# Designing a minibinder for a ring-hydroxylating dioxygenase

The target is the alpha subunit of a bacterial aromatic ring-hydroxylating dioxygenase.

Target sequence: MGLRDTCGTLHENWYAACTSAELGTKKPLGRTILEEMLVVYRDMAGQPVALIDRCLHRNALLSEGDVFAGCIGCPYHGWTYNSQGQCVHIPSEGPERAIRPDKTLQSFPCMERDGLVWVYMGDPDNIRNEPFRMPFYKEKGWRSYYMITTFANGVTNLVENFMDVPHTVFVHSKWFRNQTRTEGEALVTRTATSVEIEYFHQDSIGFTERALNPKGLPMTHTDKFFMPNVTRVDYTYGDARNFVISSQITPVNQWESQVYTAIAFRFGWLNAIAEPFMRWYTRVVIEQDVRIMAIQSKALKRYGPQFMSTEADLVHEWIESLRDYAECGEQGDAPVPAAKRIRFWI

Starting binder: DEEEEKFKKRMRRIEKMAERLQKAASGGEADEEELEEMSEELYKEMRKLMRMFERMRRRRRRRGDDDDAEELEEELMKFFFVIFLKLLENF

Backbone model:
Amino acid sequence: MGLRDTCGTLHENWYAACTSAELGTKKPLGRTILEEMLVVYRDMAGQPVALIDRCLHRNALLSEGDVFAGCIGCPYHGWTYNSQGQCVHIPSEGPERAIRPDKTLQSFPCMERDGLVWVYMGDPDNIRNEPFRMPFYKEKGWRSYYMITTFANGVTNLVENFMDVPHTVFVHSKWFRNQTRTEGEALVTRTATSVEIEYFHQDSIGFTERALNPKGLPMTHTDKFFMPNVTRVDYTYGDARNFVISSQITPVNQWESQVYTAIAFRFGWLNAIAEPFMRWYTRVVIEQDVRIMAIQSKALKRYGPQFMSTEADLVHEWIESLRDYAECGEQGDAPVPAAKRIRFWI
Amino acid sequence: DEEEEKFKKRMRRIEKMAERLQKAASGGEADEEELEEMSEELYKEMRKLMRMFERMRRRRRRRGDDDDAEELEEELMKFFFVIFLKLLENF
């Protein structure tokens, strides 16, 4: 039973639940992470709080309730819970407001970092890591924004899609790669927690990449995967121009993921002018990927994963090795750090 | 129609603002802070155009003219590309 057959059990990690901008001070949000329903809201100090989205009384959704005085009230019978999940008021018992220790909701460690609200889905008494740092968020000289996208597919398939160069010729042909095929070479590197692709010989670049580099400055391109669910794509053009796409892929269930994509770029005084183009471009590209991932999921639902691989799929195999090792509780031999050059046509 | 005419008028306004910015950058008298300020003002106008586009796109999709909506999107993308390329050439 692999990570494509379920949404997995990698609970000992921080997952993005919403952007900071989405979470106001007056209304809660309902979110699902790894099939757990959560309510997220802000307490009186403005700090994010994450609780199980199930009233202890009769299972009504707390995310449909009201936030007041740092507490959340159930919309059904008004049972009220504080930021630690403790019930502090049961209207049918009268006006008394006191902590009822035996009536405590499961709470989830929650923090705000880099414009995202993060929730730890594992044992709150045994937190072993920190949220991934989204690169260049609000860093001087950089402009950044988030795109939030729902995909009808699972984390592993999305990571593979975001790390996959060959599909760009067919899926993004208007914008990313032209149809003139050339042989390329890349170095694929696996560490204990990451997979990186460094590309060489990018003579035949798509229309958009030529537009971003009109003077033909030296260009670099890398794709990186970080355990458990992060991809990062970097383009550089000479010394002064950068374009970085970082994706945090939050598993909702087996066939749904919520992806928080940070777009960061550095073009000097052109930053403001670049942003409208970047927003349009990234939206067009992401919508094409949403479409193809939904098409893939239809066949996966009926037939299960039955893949046949070529040399270009090494990066996918190495990502799977890291994720599968973690899913099995890190039993047996860890994937060995390695590096290998591959060749492909694109 | 009146909405389409307003859209084109704002496009022309943005083009003129982009020309002024390009001349300021190539003339060498504007410092980086001034260029950044001019860029932010142009960006505000581009945001207004994007909001107009979204209204026009939604209207066309409700009407069932998805091909027309896609064509409008491509036209806007070309417009922003031309402006961005023109400014990017200023080193």

Every structure here is modeled, so each effect on binding is a prediction rather than a measurement.

## Mutant 1

Problem: What do M77Y and F84L, both in the binder's third helix, do to the starting design?

Solution: Predicted affinity is higher, and this becomes the best design so far. Binder M77 lay against target W175, F277 and W280; tyrosine keeps W280 and meets P276 instead. At binder position 84, leucine retains target A274 but gives up L212 and F277. An aromatic ring may suit the tryptophan and proline surface, though neither substitution is tested alone.

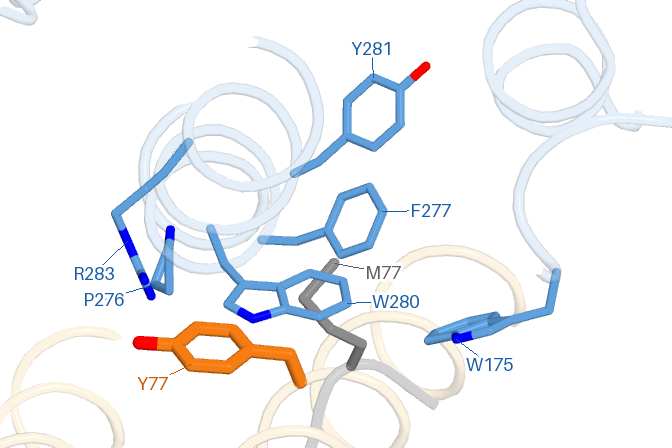
M77Y near target W175, P276, F277 and W280, with the old side chain gray, the new one orange and target residues blue. These views use one predicted model apiece and draw its polar contacts as dashes; the text follows the consensus of the predictions, so the two can differ.

## Mutant 2

Problem: How does the best design so far respond to L21A, E36D, S39A and L84F?

Solution: It underperforms badly in silico, so none is kept. Shortening binder L21 removes its contact with target W269. Binder A39 still touches W269 and I273, but lacks serine's hydroxyl for a hydrogen bond to the W269 backbone. Binder D36 stays marginal, while F84 regains target L212. A weaker grip around W269 is a plausible cause.

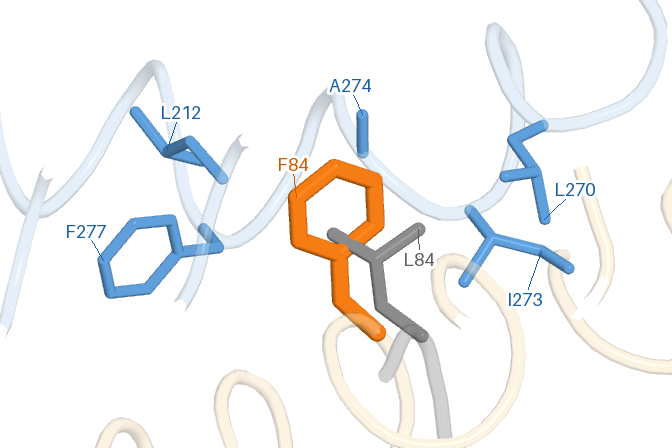
L84F with target L212, L270, I273, A274 and F277.

## Mutant 3

Problem: What follows from making E74F, Y77I, F81M and L88F together in helix 3?

Solution: Predicted affinity is lower, and the mutant is dropped. Binder F74 finds no lasting partner, I77 loses target P276, and M81 adds F207. The bulkier F88 trades target L212 for A274 and R241, whose contact includes a backbone hydrogen bond. Elsewhere, binder E73 loses target W280 and its salt bridge to R283, and binder L87 leaves L270. These losses may outweigh the gains.

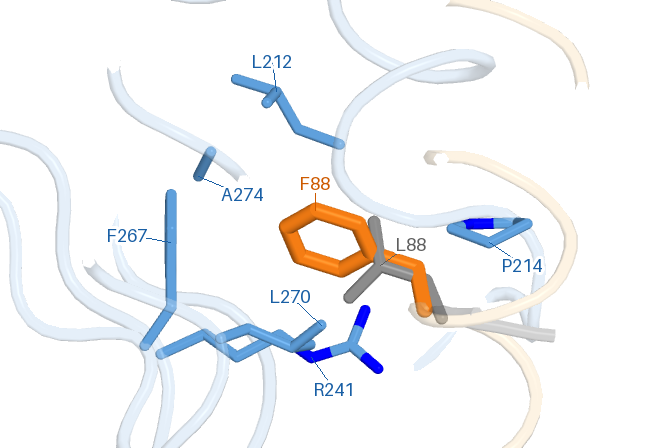
L88F among target L212, P214, R241, F267, L270 and A274.

## Mutant 4

Problem: What does S39M, in helix 2, do on its own?

Solution: Predicted affinity falls sharply, and serine stays. Binder S39 hydrogen-bonds to the target's W269 backbone and sits against I273; with methionine, the complex cannot be modeled reliably. The longer side chain cannot replace that bond and probably crowds a close approach.

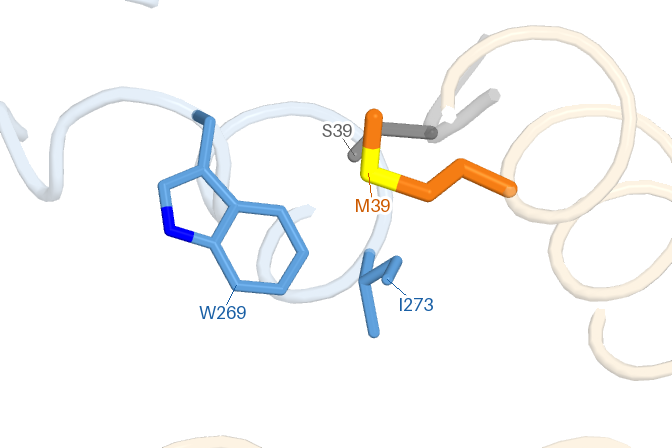
S39M beside target W269 and I273.

## Mutant 5

Problem: How do E36M, M46R and E70D fare alongside L88V?

Solution: The mutant underperforms by a wide margin in silico and is discarded. Its placement is uncertain, so only the old contacts offer clues. Binder M46 covered target I273 and P276, an awkward place for a charge. Binder L88 reached L212, P214, F267 and L270, which valine may be too short to span. Positions 36 and 70 had little contact to lose.

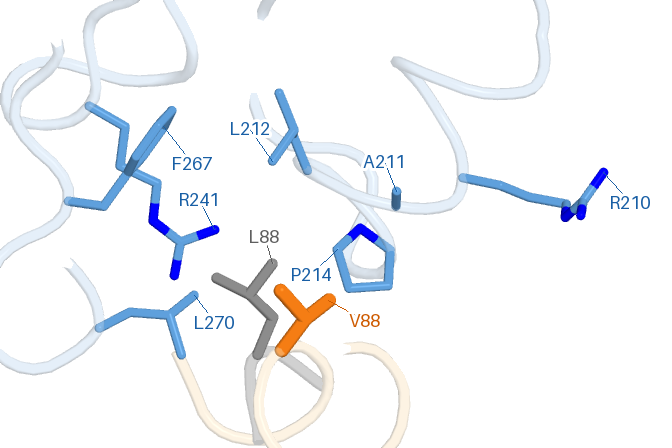
L88V with target L212, P214, F267 and L270.

## Mutant 6

Problem: Where does combining E32V, S39M, Y43R and M46V in helix 2 lead?

Solution: Predicted affinity is much lower, and nothing carries forward. No dependable binding arrangement emerges. Binder Y43 and M46 had covered target A272, I273 and P276 between them, while E32 only grazed W269. Since S39M was already damaging alone, this says little about the other substitutions.

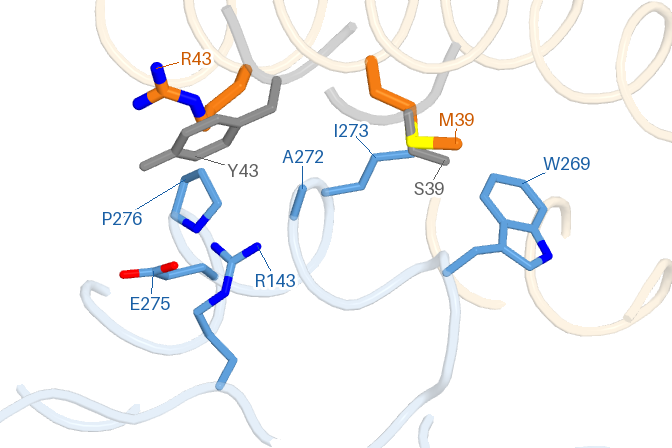
Y43R and S39M near target W269, A272, I273 and P276.

## Mutant 7

Problem: What happens with L42I, a swap between isomers in helix 2?

Solution: It strongly outperforms the best design so far in silico and takes its place. Both side chains rest against target I273, and binder L85 gains target L212. Isoleucine branches closer to the backbone and may settle the helices differently, but the contacts do not explain so large an effect.

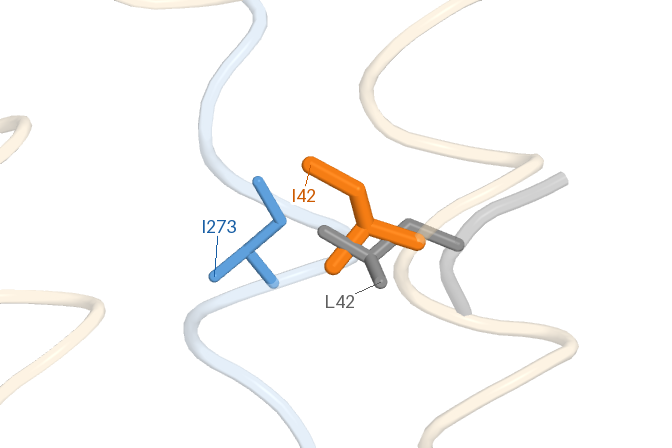
L42I next to target I273.

## Mutant 8

Problem: With I42 in place, what is the effect of E32K, S39D, Y77G and F91L?

Solution: A large drop in predicted affinity rules this set out. The binder has no trustworthy position on the target. Aspartate puts a negative charge where S39 bonded to the target backbone, while glycine removes the ring that met P276 and W280 and may loosen helix 3. Binder F91 had contacted target R241 and W269, and E32 was peripheral. The cause cannot be isolated.

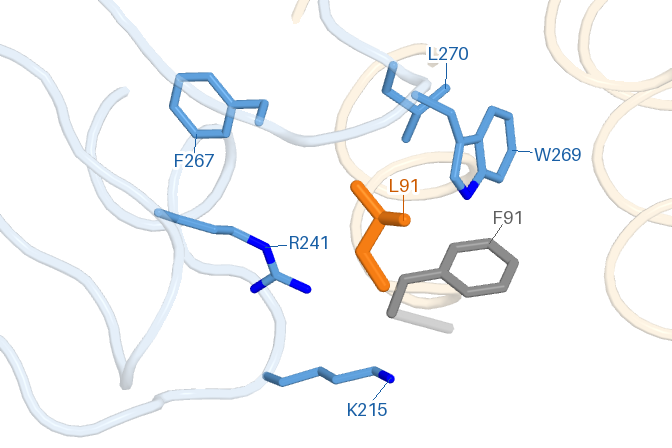
F91L with target R241, F267, W269 and L270.

## Mutant 9

Problem: What does the charge reversal E89K do near the end of helix 3?

Solution: Predicted affinity is about the same, so E89 remains. Either side chain touches target P214, and binder E74 picks up target W175. Proline is uncharged, so the contact probably relies on the carbon stretch that glutamate and lysine share.

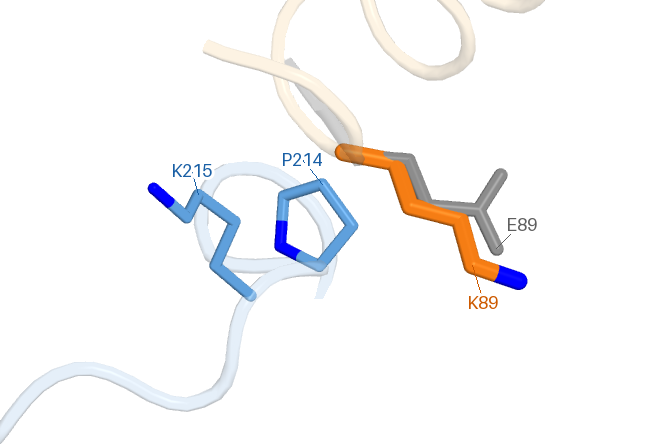
E89K beside target P214 and K215.

## Mutant 10

Problem: How does the binder fare with E36D, M50E, E74L and F91N?

Solution: This mutant outperforms in silico and is now the best design so far. Binder D36 and E50 only brush target W269 and P276, respectively, where their predecessors sat more firmly. Binder L74 gives up a salt bridge to target K174 for slight contact with W175 and W280. Binder N91 keeps both W269 and the backbone hydrogen bond with R241.

Elsewhere, binder E40, Y43 and F81 gain target A272, E275 and F207, respectively, while F81 loses T208 and both F81 and L85 lose L212. The benefit may reflect a shift in seating, with no single substitution shown to be responsible.

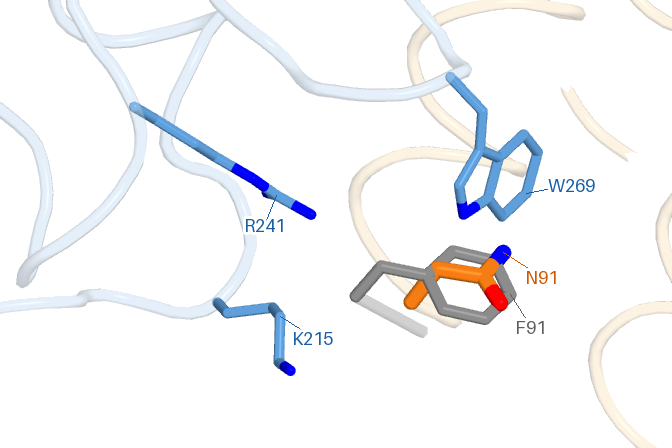
F91N near target K215, R241 and W269.

## Mutant 11

Problem: What comes of adding E40V and L74Q to this design?

Solution: The pair performs about equally in silico and is not adopted. Valine forfeits binder E40's salt bridge to target R143 and only skims A272. Binder Q74 settles against target W175, and F81 exchanges F207 for F176. Either the salt bridge matters little or the new contacts offset its loss.

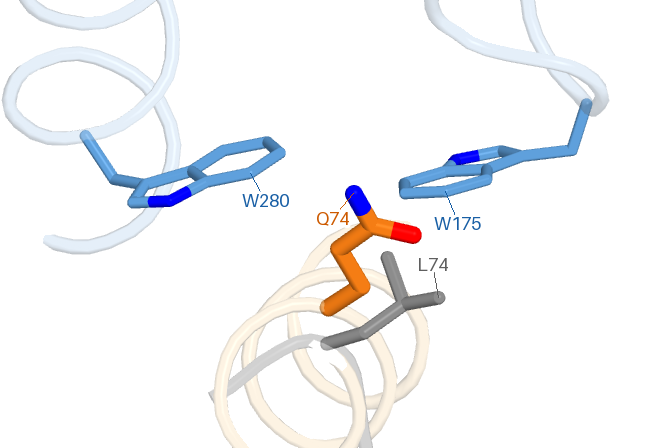
L74Q with target W175 and W280.

## Mutant 12

Problem: How do E73S and L84K in helix 3 affect the prediction?

Solution: Predicted affinity is far lower, and both are rejected. The model cannot place this binder with confidence. Binder E73 lay along target W280 and hydrogen-bonded to it, probably beyond serine's reach. Binder L84 met target A274 in hydrophobic surroundings, where burying lysine is likely costly.

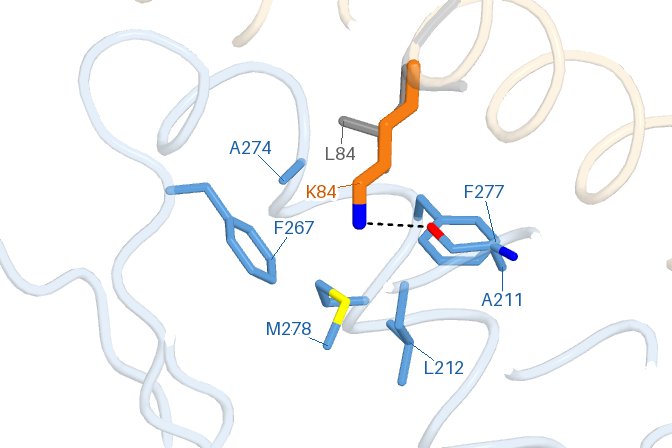
L84K among target A211, L212, F267, A274 and F277.

## Mutant 13

Problem: What results from pairing L35W with Y77M, a return to the starting residue?

Solution: The mutant underperforms severely in silico and is set aside. Binder L35 contacted target W269, and Y77 contacted W280; the new arrangement is too uncertain to read. Methionine formed an interface in the starting design, which casts suspicion on tryptophan's bulk, although losing tyrosine may contribute.

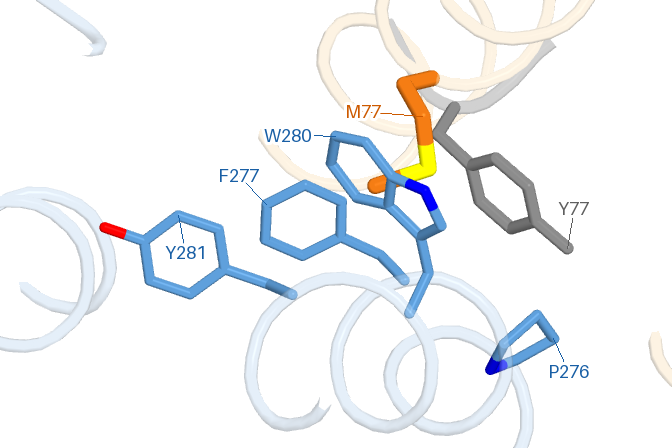
Y77M laid onto the earlier design's pose, with target P276, F277, W280 and Y281.

## Mutant 14

Problem: What do L21Y, I42L, Y77W and L87Y do together?

Solution: Predicted affinity drops steeply, leaving the best design so far unchanged. No credible complex is obtained. Larger aromatics replace binder L21 at target W269, Y77 at W280, and L87 at L270 and I273, possibly overfilling the interface. I42L also reverses the favorable swap beside I273.

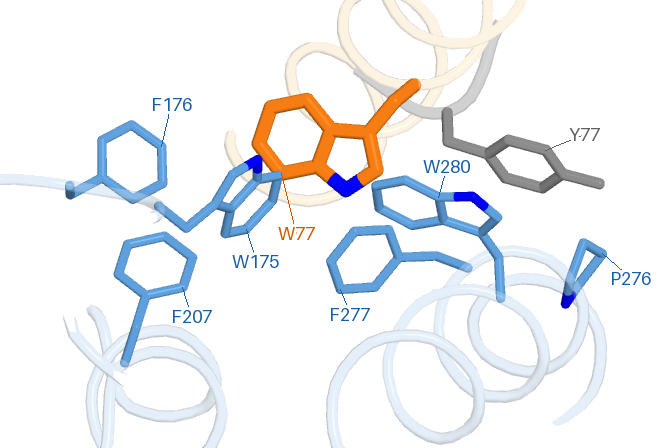
Y77W laid onto the earlier design's pose, with target W175, P276, F277 and W280.

## Mutant 15

Problem: What is the effect of I83V in helix 3?

Solution: Predicted affinity is essentially unchanged, and I83 stays. Both side chains make only glancing contact with target I273, so trimming a carbon probably costs little, even though binder F81 loses target F207.

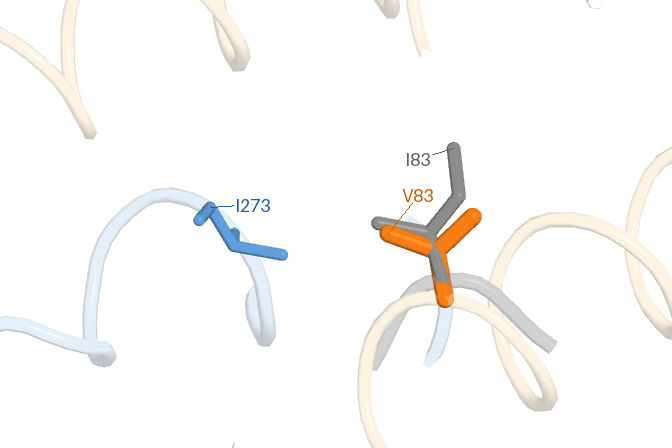
I83V beside target I273.

## What this target wants

The overall best is mutant 10, which carries E36D, L42I, M50E, E74L, M77Y, F84L and F91N. Its modeled interface is confident, and its predicted affinity is far higher than the starting design's.

Final binder: DEEEEKFKKRMRRIEKMAERLQKAASGGEADEEELDEMSEEIYKEMRKLERMFERMRRRRRRRGDDDDAEELELELYKFFFVILLKLLENN

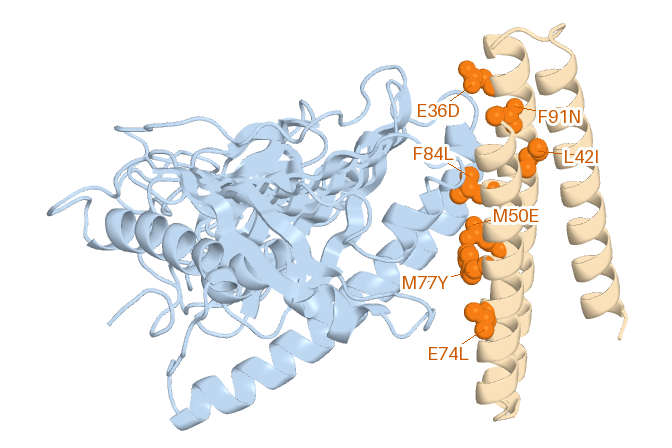
The final complex, with the target pale blue, the binder pale orange and side chains that differ from the start as orange spheres.

The predictions favor a closely fitted, mostly hydrophobic surface around target residues 269 to 280. Binder L21, A25 and L35 surround target W269, while I42, M46 and L87 cover I273. Aromatic Y43 and F80 meet P276, and Y77 joins E73 at W280. Binder F81, L84 and L88 extend the nonpolar contact to target F207, F277, A274, L212 and L270.

The clearest preferences, from single substitutions, are isoleucine over leucine at binder position 42 and serine over methionine at 39, where a small hydroxyl side chain reaches the target backbone. Positions 83 and 89 tolerate the changes tried, and 40 and 74 appear flexible as a pair.

The predictions argue against bulk at binder position 39. More tentatively, because these changes came in groups, they disfavor charges at 39, 46 or 84, larger aromatics at 21, 35, 77 or 87, and smaller side chains at 21, 73, 77 or 88.